The target is CheW from Salinivibrio, a coupling protein in bacterial chemotaxis signalling.

Target sequence: MQNLMQSEDVVDIDDRVDRLQGSDYLSFDLAGELYGVDIQTVEEIRVWEPPTLLPRSPEFILGVINLRGMIVPVMDLRVRFNTKKADYHRETVVLILRASEAANHKVMGVVVDAVSDVVDQGEGQIMPPIGDSQVIAYVSGLLNVDQRVMSLINVDELLRIEHWI

The site lies mostly on strands, with loops and helical residues at its edges. It mixes nonpolar target residues such as I39, I45, V47, V115 and V118 with acidic ones such as D24, D117 and D120. The binder is a 74-residue miniprotein that meets this surface with helices 1 and 3.

Starting binder: MSEKERREREAYLRIAKRLAKRIYRRIFLGGNGDVEGNPEVRAIEAALDQMDLESLKEAFRLLLRISKAVRRLQ

Predicted complex (target, then binder):
């Protein structure tokens, strides 16, 4: 921490940035609801293409893709969260997410309906999640964004394979 | 350029512009300023508009590093 803070605190930017706060989230829609992931977890953005099917996988695992020689599973969050199935269309994207070191840097593709915005937490208060117990396991909190409520995805929990059963 | 590459470029371009505006507002406008119509922001957006897909991916990665540095100072 000391070296990293010193490296970032040395410049004129450090004095101004002490006033700044909040995380940036990449927001997206799933079946009409707004969700977000910490943008720092986004490794890559791809447009939807059907992945290579895996036999005997859970229905929410659509298959795998080849990401520069690494085989990466692809999850459809609309199916994972047991929401109404949406079609795959031109705006459909796959977010390649990387979990933290605590979750072994797991990498997974996550299908979303459309990427909407980059959203700042700012001074906003993260509130406890409310809703179905199946979804709550993967939501770390709620944040108000311009008249909408954004559910914050816990990427480490979402990518935890042990939850696939 | 293939249709897939064009769609990916459009996605990266959209997200890079939004992230760049967020960072600009944080660093130079105290977090509350209006970035729409700002000449420096327009110049940044114009530069992004000229990039091909691979350049936009690199720009996105750079913007993420900058955003992380700004975030750690809250």
């Amino acid at each position: 921490m000391q070296n990293l803070m010193q490296s970032e605190d040395v410049v004129d930017i450090d004095d101004r940035v002490d006033r700044l706060q909040g995380s940036d989230y990449l927001s997206f829609d799933l079946a009409g609801e707004l969700y977000g992931v910490d943008i720092q977890t986004v490794e890559e953005i791809r447009v939807w293409e059907p992945p290579t099917l895996l036999p005997r996988s859970p229905e929410f695992i659509l298959g795998v893709i080849n990401l520069r020689g690494m085989i990466v599973p692809v999850m459809d969050l609309r199916v994972r969260f047991n929401t109404k199935k949406a079609d795959y269309h031109r705006e459909t994207v796959v977010l390649i997410l990387r979990a933290s070191e605590a979750a072994n840097h797991k990498v997974m593709g996550v299908v979303v309906d459309a990427v909407s915005d980059v959203v700042d937490q700012g001074e906003g208060q993260i509130m406890p999640p409310i809703g179905d117990s199946q979804v709550i396991a993967y939501v770390s909190g709620l944040l108000n964004v311009d008249q909408r409520v954004m559910s914050l995805i816990n990427v480490d929990e979402l990518l935890r394979i042990e939850h696939w059963i | 350029m293939s249709e897939k590459e064009r769609r990916e470029r459009e996605a990266y371009l959209r997200i890079a512009k939004r992230l760049a505006k967020r960072i600009y507002r944080r660093i130079f406008l105290g977090g509350n300023g209006d970035v729409e119509g700002n000449p420096e922001v327009r110049a940044i957006e114009a530069a992004l508009d000229q990039m091909d897909l691979e350049s936009l991916k690199e720009a996105f990665r750079l913007l993420l590093r900058i955003s992380k540095a700004v975030r750690r100072l809250q």

All structures and binding outcomes here are predictions from a modelled interface, not measurements. Each step makes one mutation in the template, the best design so far, and is compared with it.

Step 1. What happens with R71->Y, in binder helix 3?

Result: The modelled interaction is about as strong as before. Arginine rests against target S23 and forms a salt bridge with D38. Tyrosine gives up that bridge, lies along target G22, S23 and D24, and hydrogen-bonds to D24. The trade appears even, and the template stays.

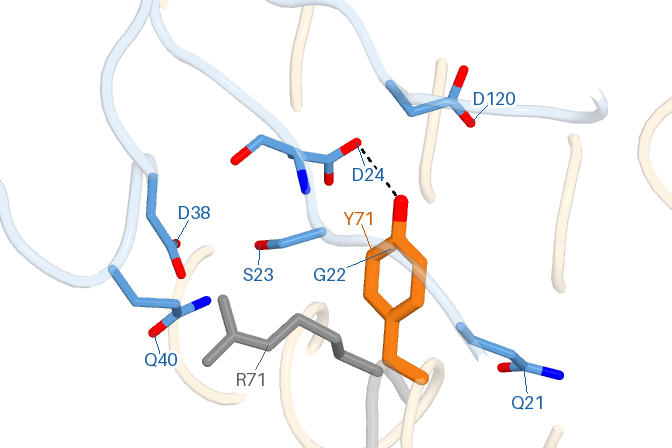
R71->Y near target G22, S23, D24 and D38, with the old side chain gray, the new one orange and target residues blue. Here and below, any dashes link polar atoms that lie close in one sampled model; the text goes by what most predictions agree on, which may be fewer bonds.

Step 2. How does L19->W in binder helix 1 fare?

Result: Predicted binding holds level. Tryptophan keeps leucine's contacts with target I39 and V118 and adds a hydrogen bond to D24. However, binder L64 loses contact with target I39, which may cancel the gain. L19 is retained.

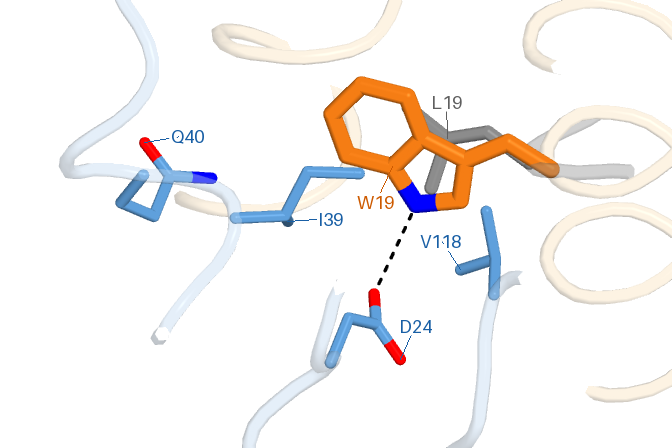
L19->W with target D24, I39 and V118.

Step 3. What does L73->A, late in binder helix 3, do?

Result: There is no real change in the modelled interaction. Leucine only grazes target V17, and alanine makes no lasting contact, so there seems to be little to lose. The template is unchanged.

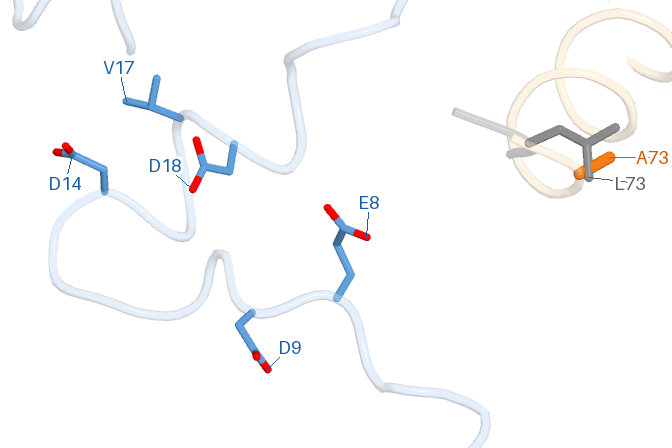
L73->A near target D14, V17 and D18.

Step 4. What follows from F28->W in binder helix 1?

Result: The modelled interaction gets weaker, and F28 stays. Neither aromatic side chain touches the target consistently, so the contacts do not explain the loss.

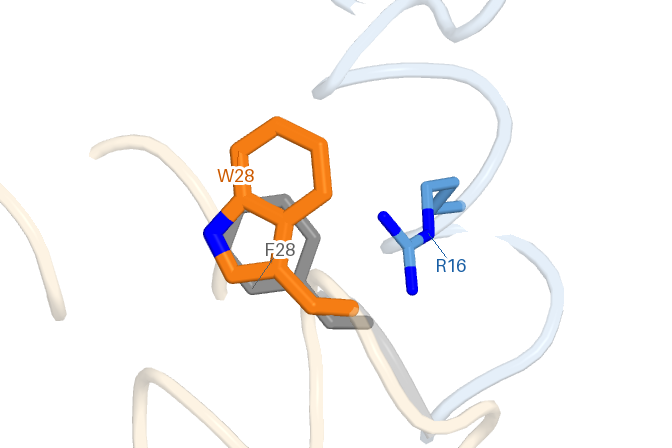
F28->W with target R16.

Step 5. How does the complex respond to E8->G in binder helix 1?

Result: The modelled interaction becomes much weaker, with no reliable placement of the binder. Glutamate lies against target R46 and V47 and hydrogen-bonds to the V47 backbone. Glycine has no side chain to do either job, and its flexibility may also loosen the helix. E8 is kept.

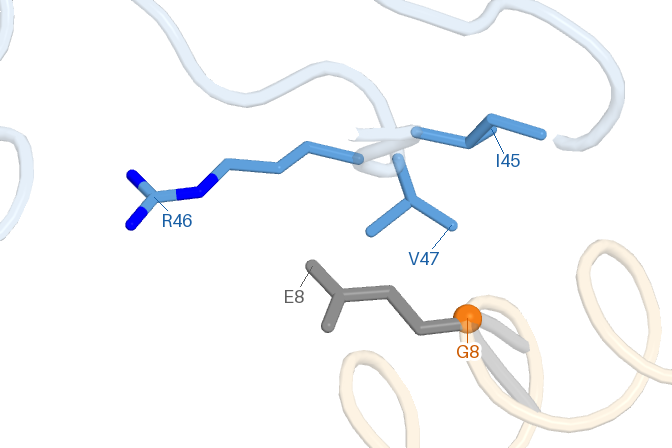
E8->G, overlaid on the template's pose, with target I45, R46 and V47.

Step 6. What comes of I27->R in binder helix 1?

Result: Predicted strength is essentially the same. Neither residue has a persistent target contact. The binder shifts, and its R71 gains a hydrogen bond to the backbone of target G22, without evident benefit. The mutation is set aside.

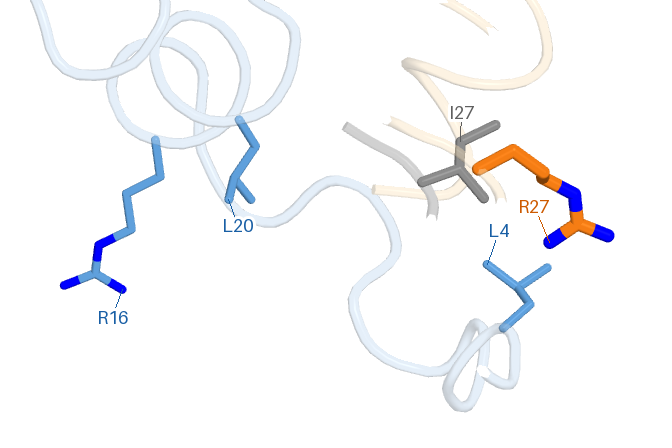
I27->R with target L4, R16 and L20.

Step 7. What about Q74->R, in the loop at the binder's C-terminus?

Result: The modelled interaction neither strengthens nor weakens appreciably. The pose moves, but both side chains merely brush target Q21, so the added charge appears to find no partner. The template stays.

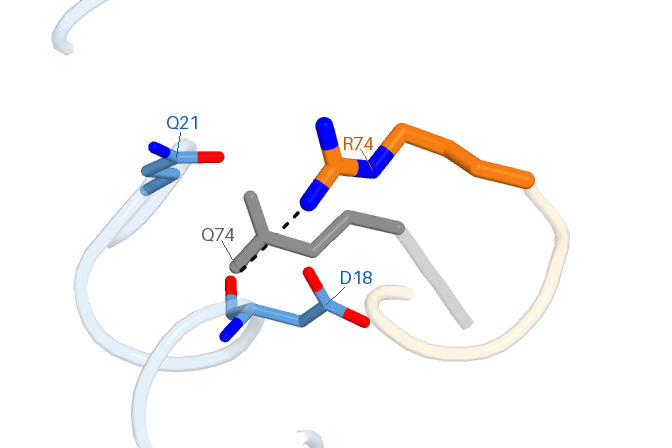
Q74->R near target D18 and Q21, with the old binder overlaid on the new pose.

Step 8. What does R22->Y in binder helix 1 bring?

Result: A far weaker modelled interaction, with no dependable pose. Arginine sits against target V118 and D120 and forms a salt bridge with D120. Tyrosine removes the charge and brings in a broad, rigid ring, which may fit poorly here. This mutation is dropped.

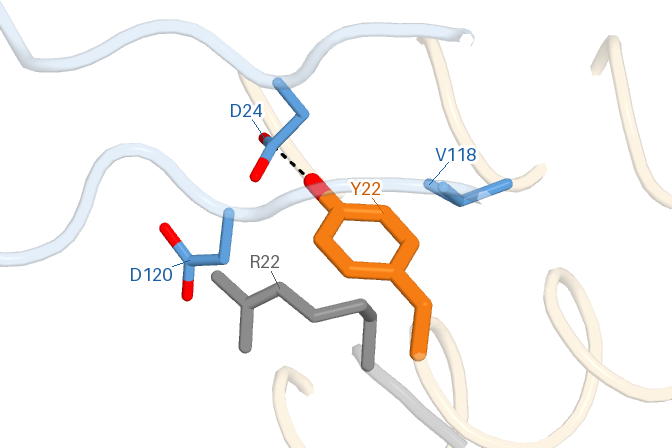
R22->Y with target D24, V118 and D120.

Step 9. How does R22->L fare at the same position?

Result: The modelled interaction gets much stronger. Leucine also gives up the salt bridge, but nestles against target D24 and D120. Meanwhile, binder R71 gains salt bridges to both aspartates and a hydrogen bond to the target G22 backbone.

Lost charge alone therefore cannot explain the tyrosine result. A plausible reading is that a compact side chain fits here and lets R71 reach the acids, while a flexible arginine is tolerated and a bulky ring is not. The L22 design becomes the template.

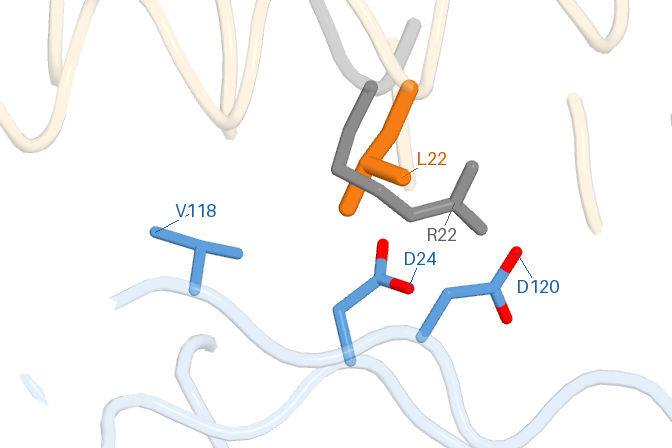
R22->L with target D24, V118 and D120.

Step 10. What is the effect of K68->R in binder helix 3?

Result: Predicted binding is comparable to the new template's. Lysine just reaches target Q40, whereas arginine hydrogen-bonds to it. Such a bond may be worth little when water can serve the same groups. K68 remains.

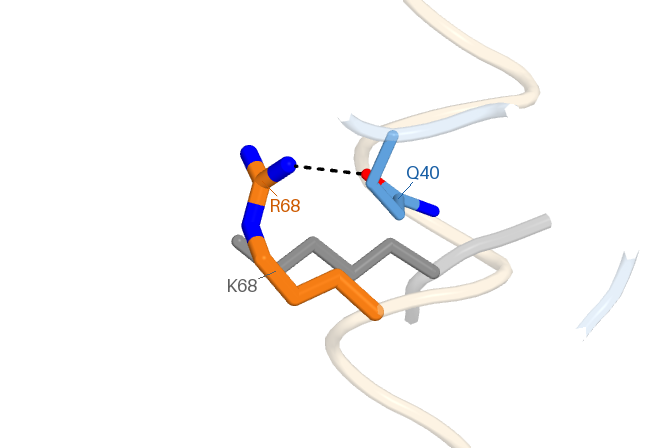
K68->R with target Q40.

Step 11. What happens with K4->V, early in binder helix 1?

Result: The modelled interaction holds steady. Lysine touches target V47 and E49 and forms a salt bridge with E49, but also sits near the positive R46. Valine keeps only the V47 contact, and binder L64 loses its packing against target Q40. Removing an attraction and a repulsion together may roughly balance out. The template keeps K4.

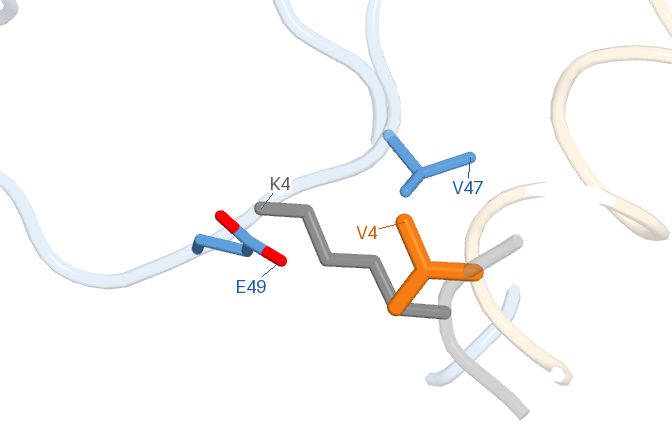
K4->V with target V47 and E49.

Step 12. Where does R14->Q in binder helix 1 lead?

Result: To much the same predicted strength. Arginine hydrogen-bonds to the backbone of target V115, while the shorter glutamine only skims V115 and S116. Binder F60 also loses contact with target I39. Neither contact seems essential, and the template stands.

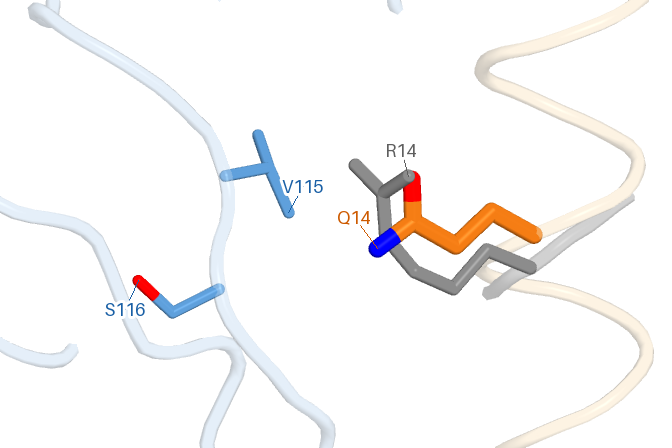
R14->Q with target V115 and S116.

Step 13. What does L64->D in binder helix 3 do?

Result: The modelled interaction weakens sharply, and the binder's position becomes uncertain. Leucine lies against target I39 and Q40, with a backbone hydrogen bond between the two chains at Q40. Aspartate probably removes nonpolar packing and puts a charge where it would be costly to bury. L64 stays.

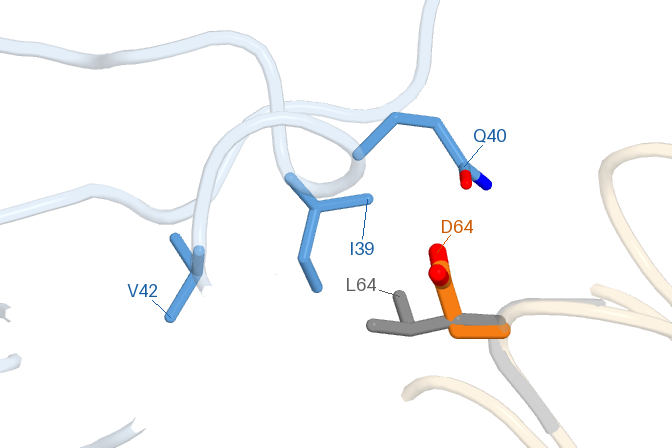
L64->D, overlaid on the template's pose, with target I39, Q40 and V42.

Step 14. How does Y12->L in binder helix 1 turn out?

Result: Modelled strength hardly moves, and Y12 is kept. Tyrosine rests on target I45 and hydrogen-bonds to its backbone, while leucine is only in light contact with it. Binder R14 gains contact with target V115. Binder E8 loses its hydrogen bond to target V47, binder F60 its contact with target I39, and binder R71 its salt bridge to target D24.

The contacts do not explain why these losses cost so little. They do suggest that the drop in step 5 involves more than one missing hydrogen bond.

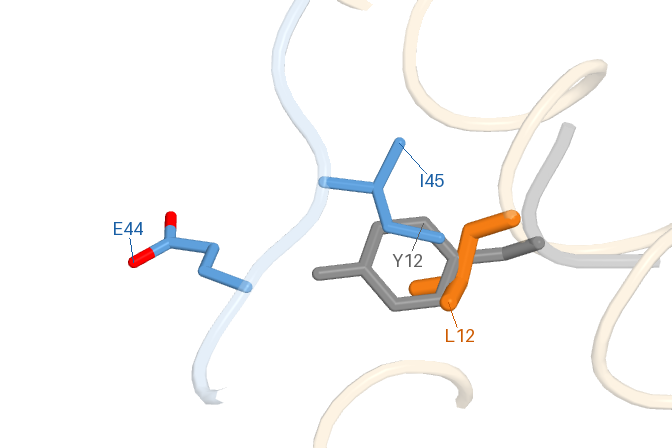
Y12->L with target E44 and I45.

Step 15. What comes of E10->V in binder helix 1?

Result: The predicted interaction is about equal to the template's. Glutamate is only marginally in contact with target R90, and valine has no regular partner. Binder R14 loses its hydrogen bond to the target V115 backbone, again at no clear cost. The mutation is not adopted.

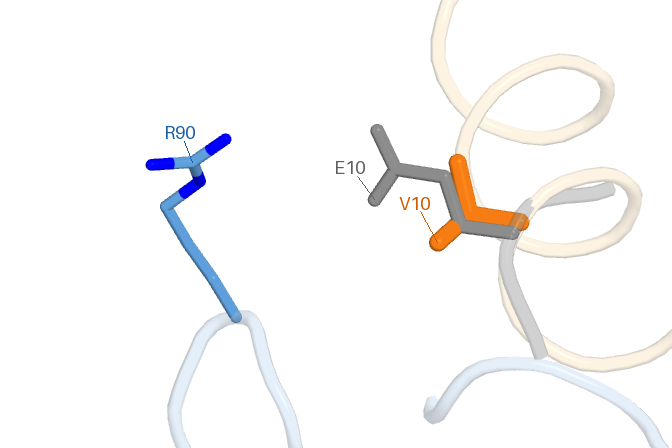
E10->V with target R90.

Step 16. What follows from A11->I in binder helix 1?

Result: The modelled interaction gets stronger. Alanine scarcely reaches target I45, whereas isoleucine settles against both I45 and V115. The larger side chain probably fills spare room and buries more nonpolar surface. The gain comes even though binder R7 loses contact with target R90 and binder R71 loses its salt bridge to target D120. The template now carries I11 and L22.

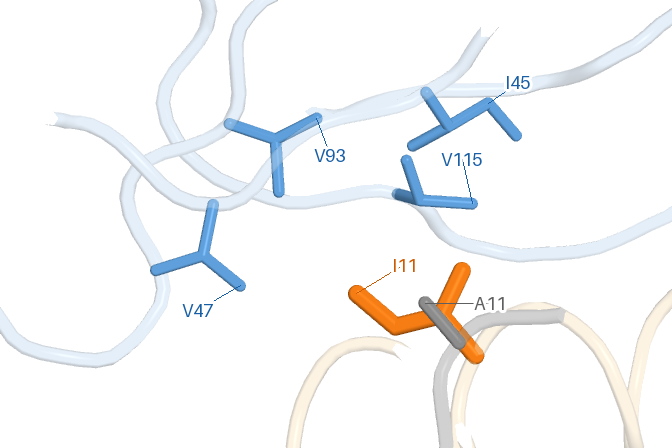
A11->I with target I45, V47, V93 and V115.

Step 17. What is the effect of R14->K in binder helix 1?

Result: Predicted binding stays level. In this template, arginine hydrogen-bonds to the backbone of target S116, and lysine does the same, as might be expected of another long, positive donor. Binder R71 adds a backbone hydrogen bond with target Q21, to no clear advantage. R14 remains.

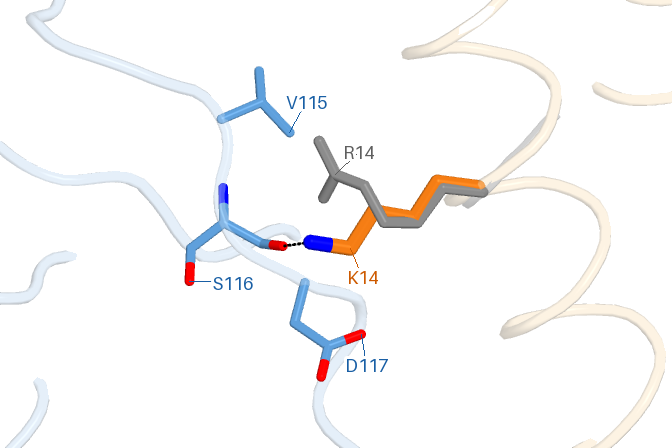
R14->K with target V115, S116 and D117.

Step 18. What happens with R18->L in binder helix 1?

Result: The modelled interaction is largely unchanged. Arginine forms a salt bridge with target D117, touches V118 and hydrogen-bonds to its backbone. Leucine replaces the polar links with packing against both residues. Binder L22 gains contact with target D24, and binder R71 touches target G22 and regains its bridge to D120, but binder I11 loses target V115. These changes seem to offset one another, and the template stays.

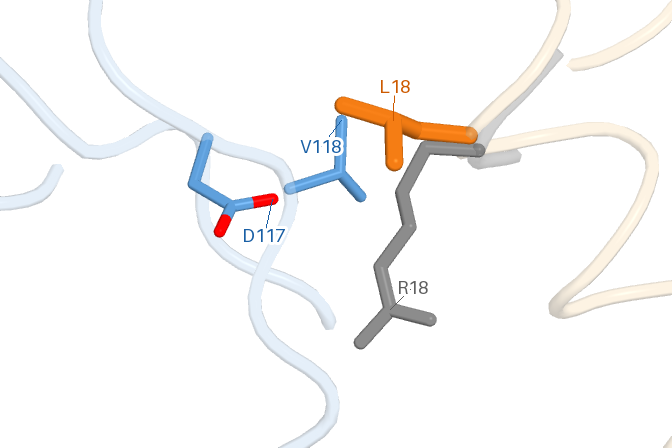
R18->L with target D117 and V118.

The best design overall carries R22->L and A11->I. Its interface is modelled with confidence, and its predicted binding is far stronger than that of the starting binder.

Final binder: MSEKERREREIYLRIAKRLAKLIYRRIFLGGNGDVEGNPEVRAIEAALDQMDLESLKEAFRLLLRISKAVRRLQ

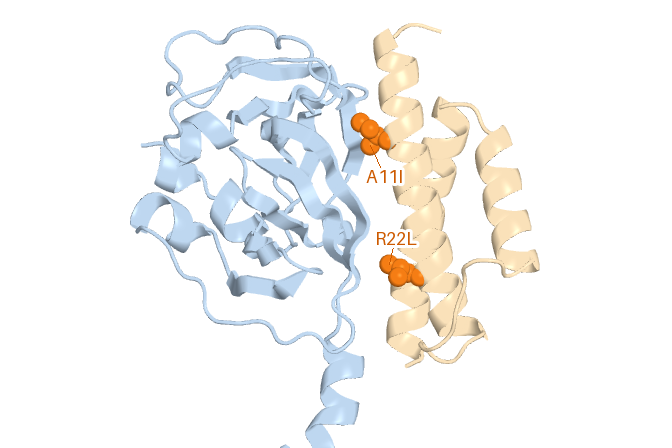
The final complex, with the target pale blue, the binder pale orange and the side chains that differ from the start shown as orange spheres.

For this target, the predictions favor well-fitted aliphatic side chains at three binder positions: isoleucine at 11 against target I45 and V115, leucine at 22 beside target V118 and D120, and leucine at 64 against target I39 and Q40. They also favor keeping binder E8 against target R46 and V47. Binder I15 and F60 add nonpolar contacts, and binder R25, R26 and R71 pair with target D120 or D24, though I15, F60, R25 and R26 are untested.

Binder positions 4, 12, 14, 18, 19, 68 and 71 tolerate the replacements tried, and an extra hydrogen bond is no guarantee of a predicted gain. The mutations at binder positions 10, 27, 73 and 74, which have little or no target contact, bring no benefit. The models argue against glycine at binder position 8, tyrosine at 22, aspartate at 64 and, less strongly, tryptophan at 28.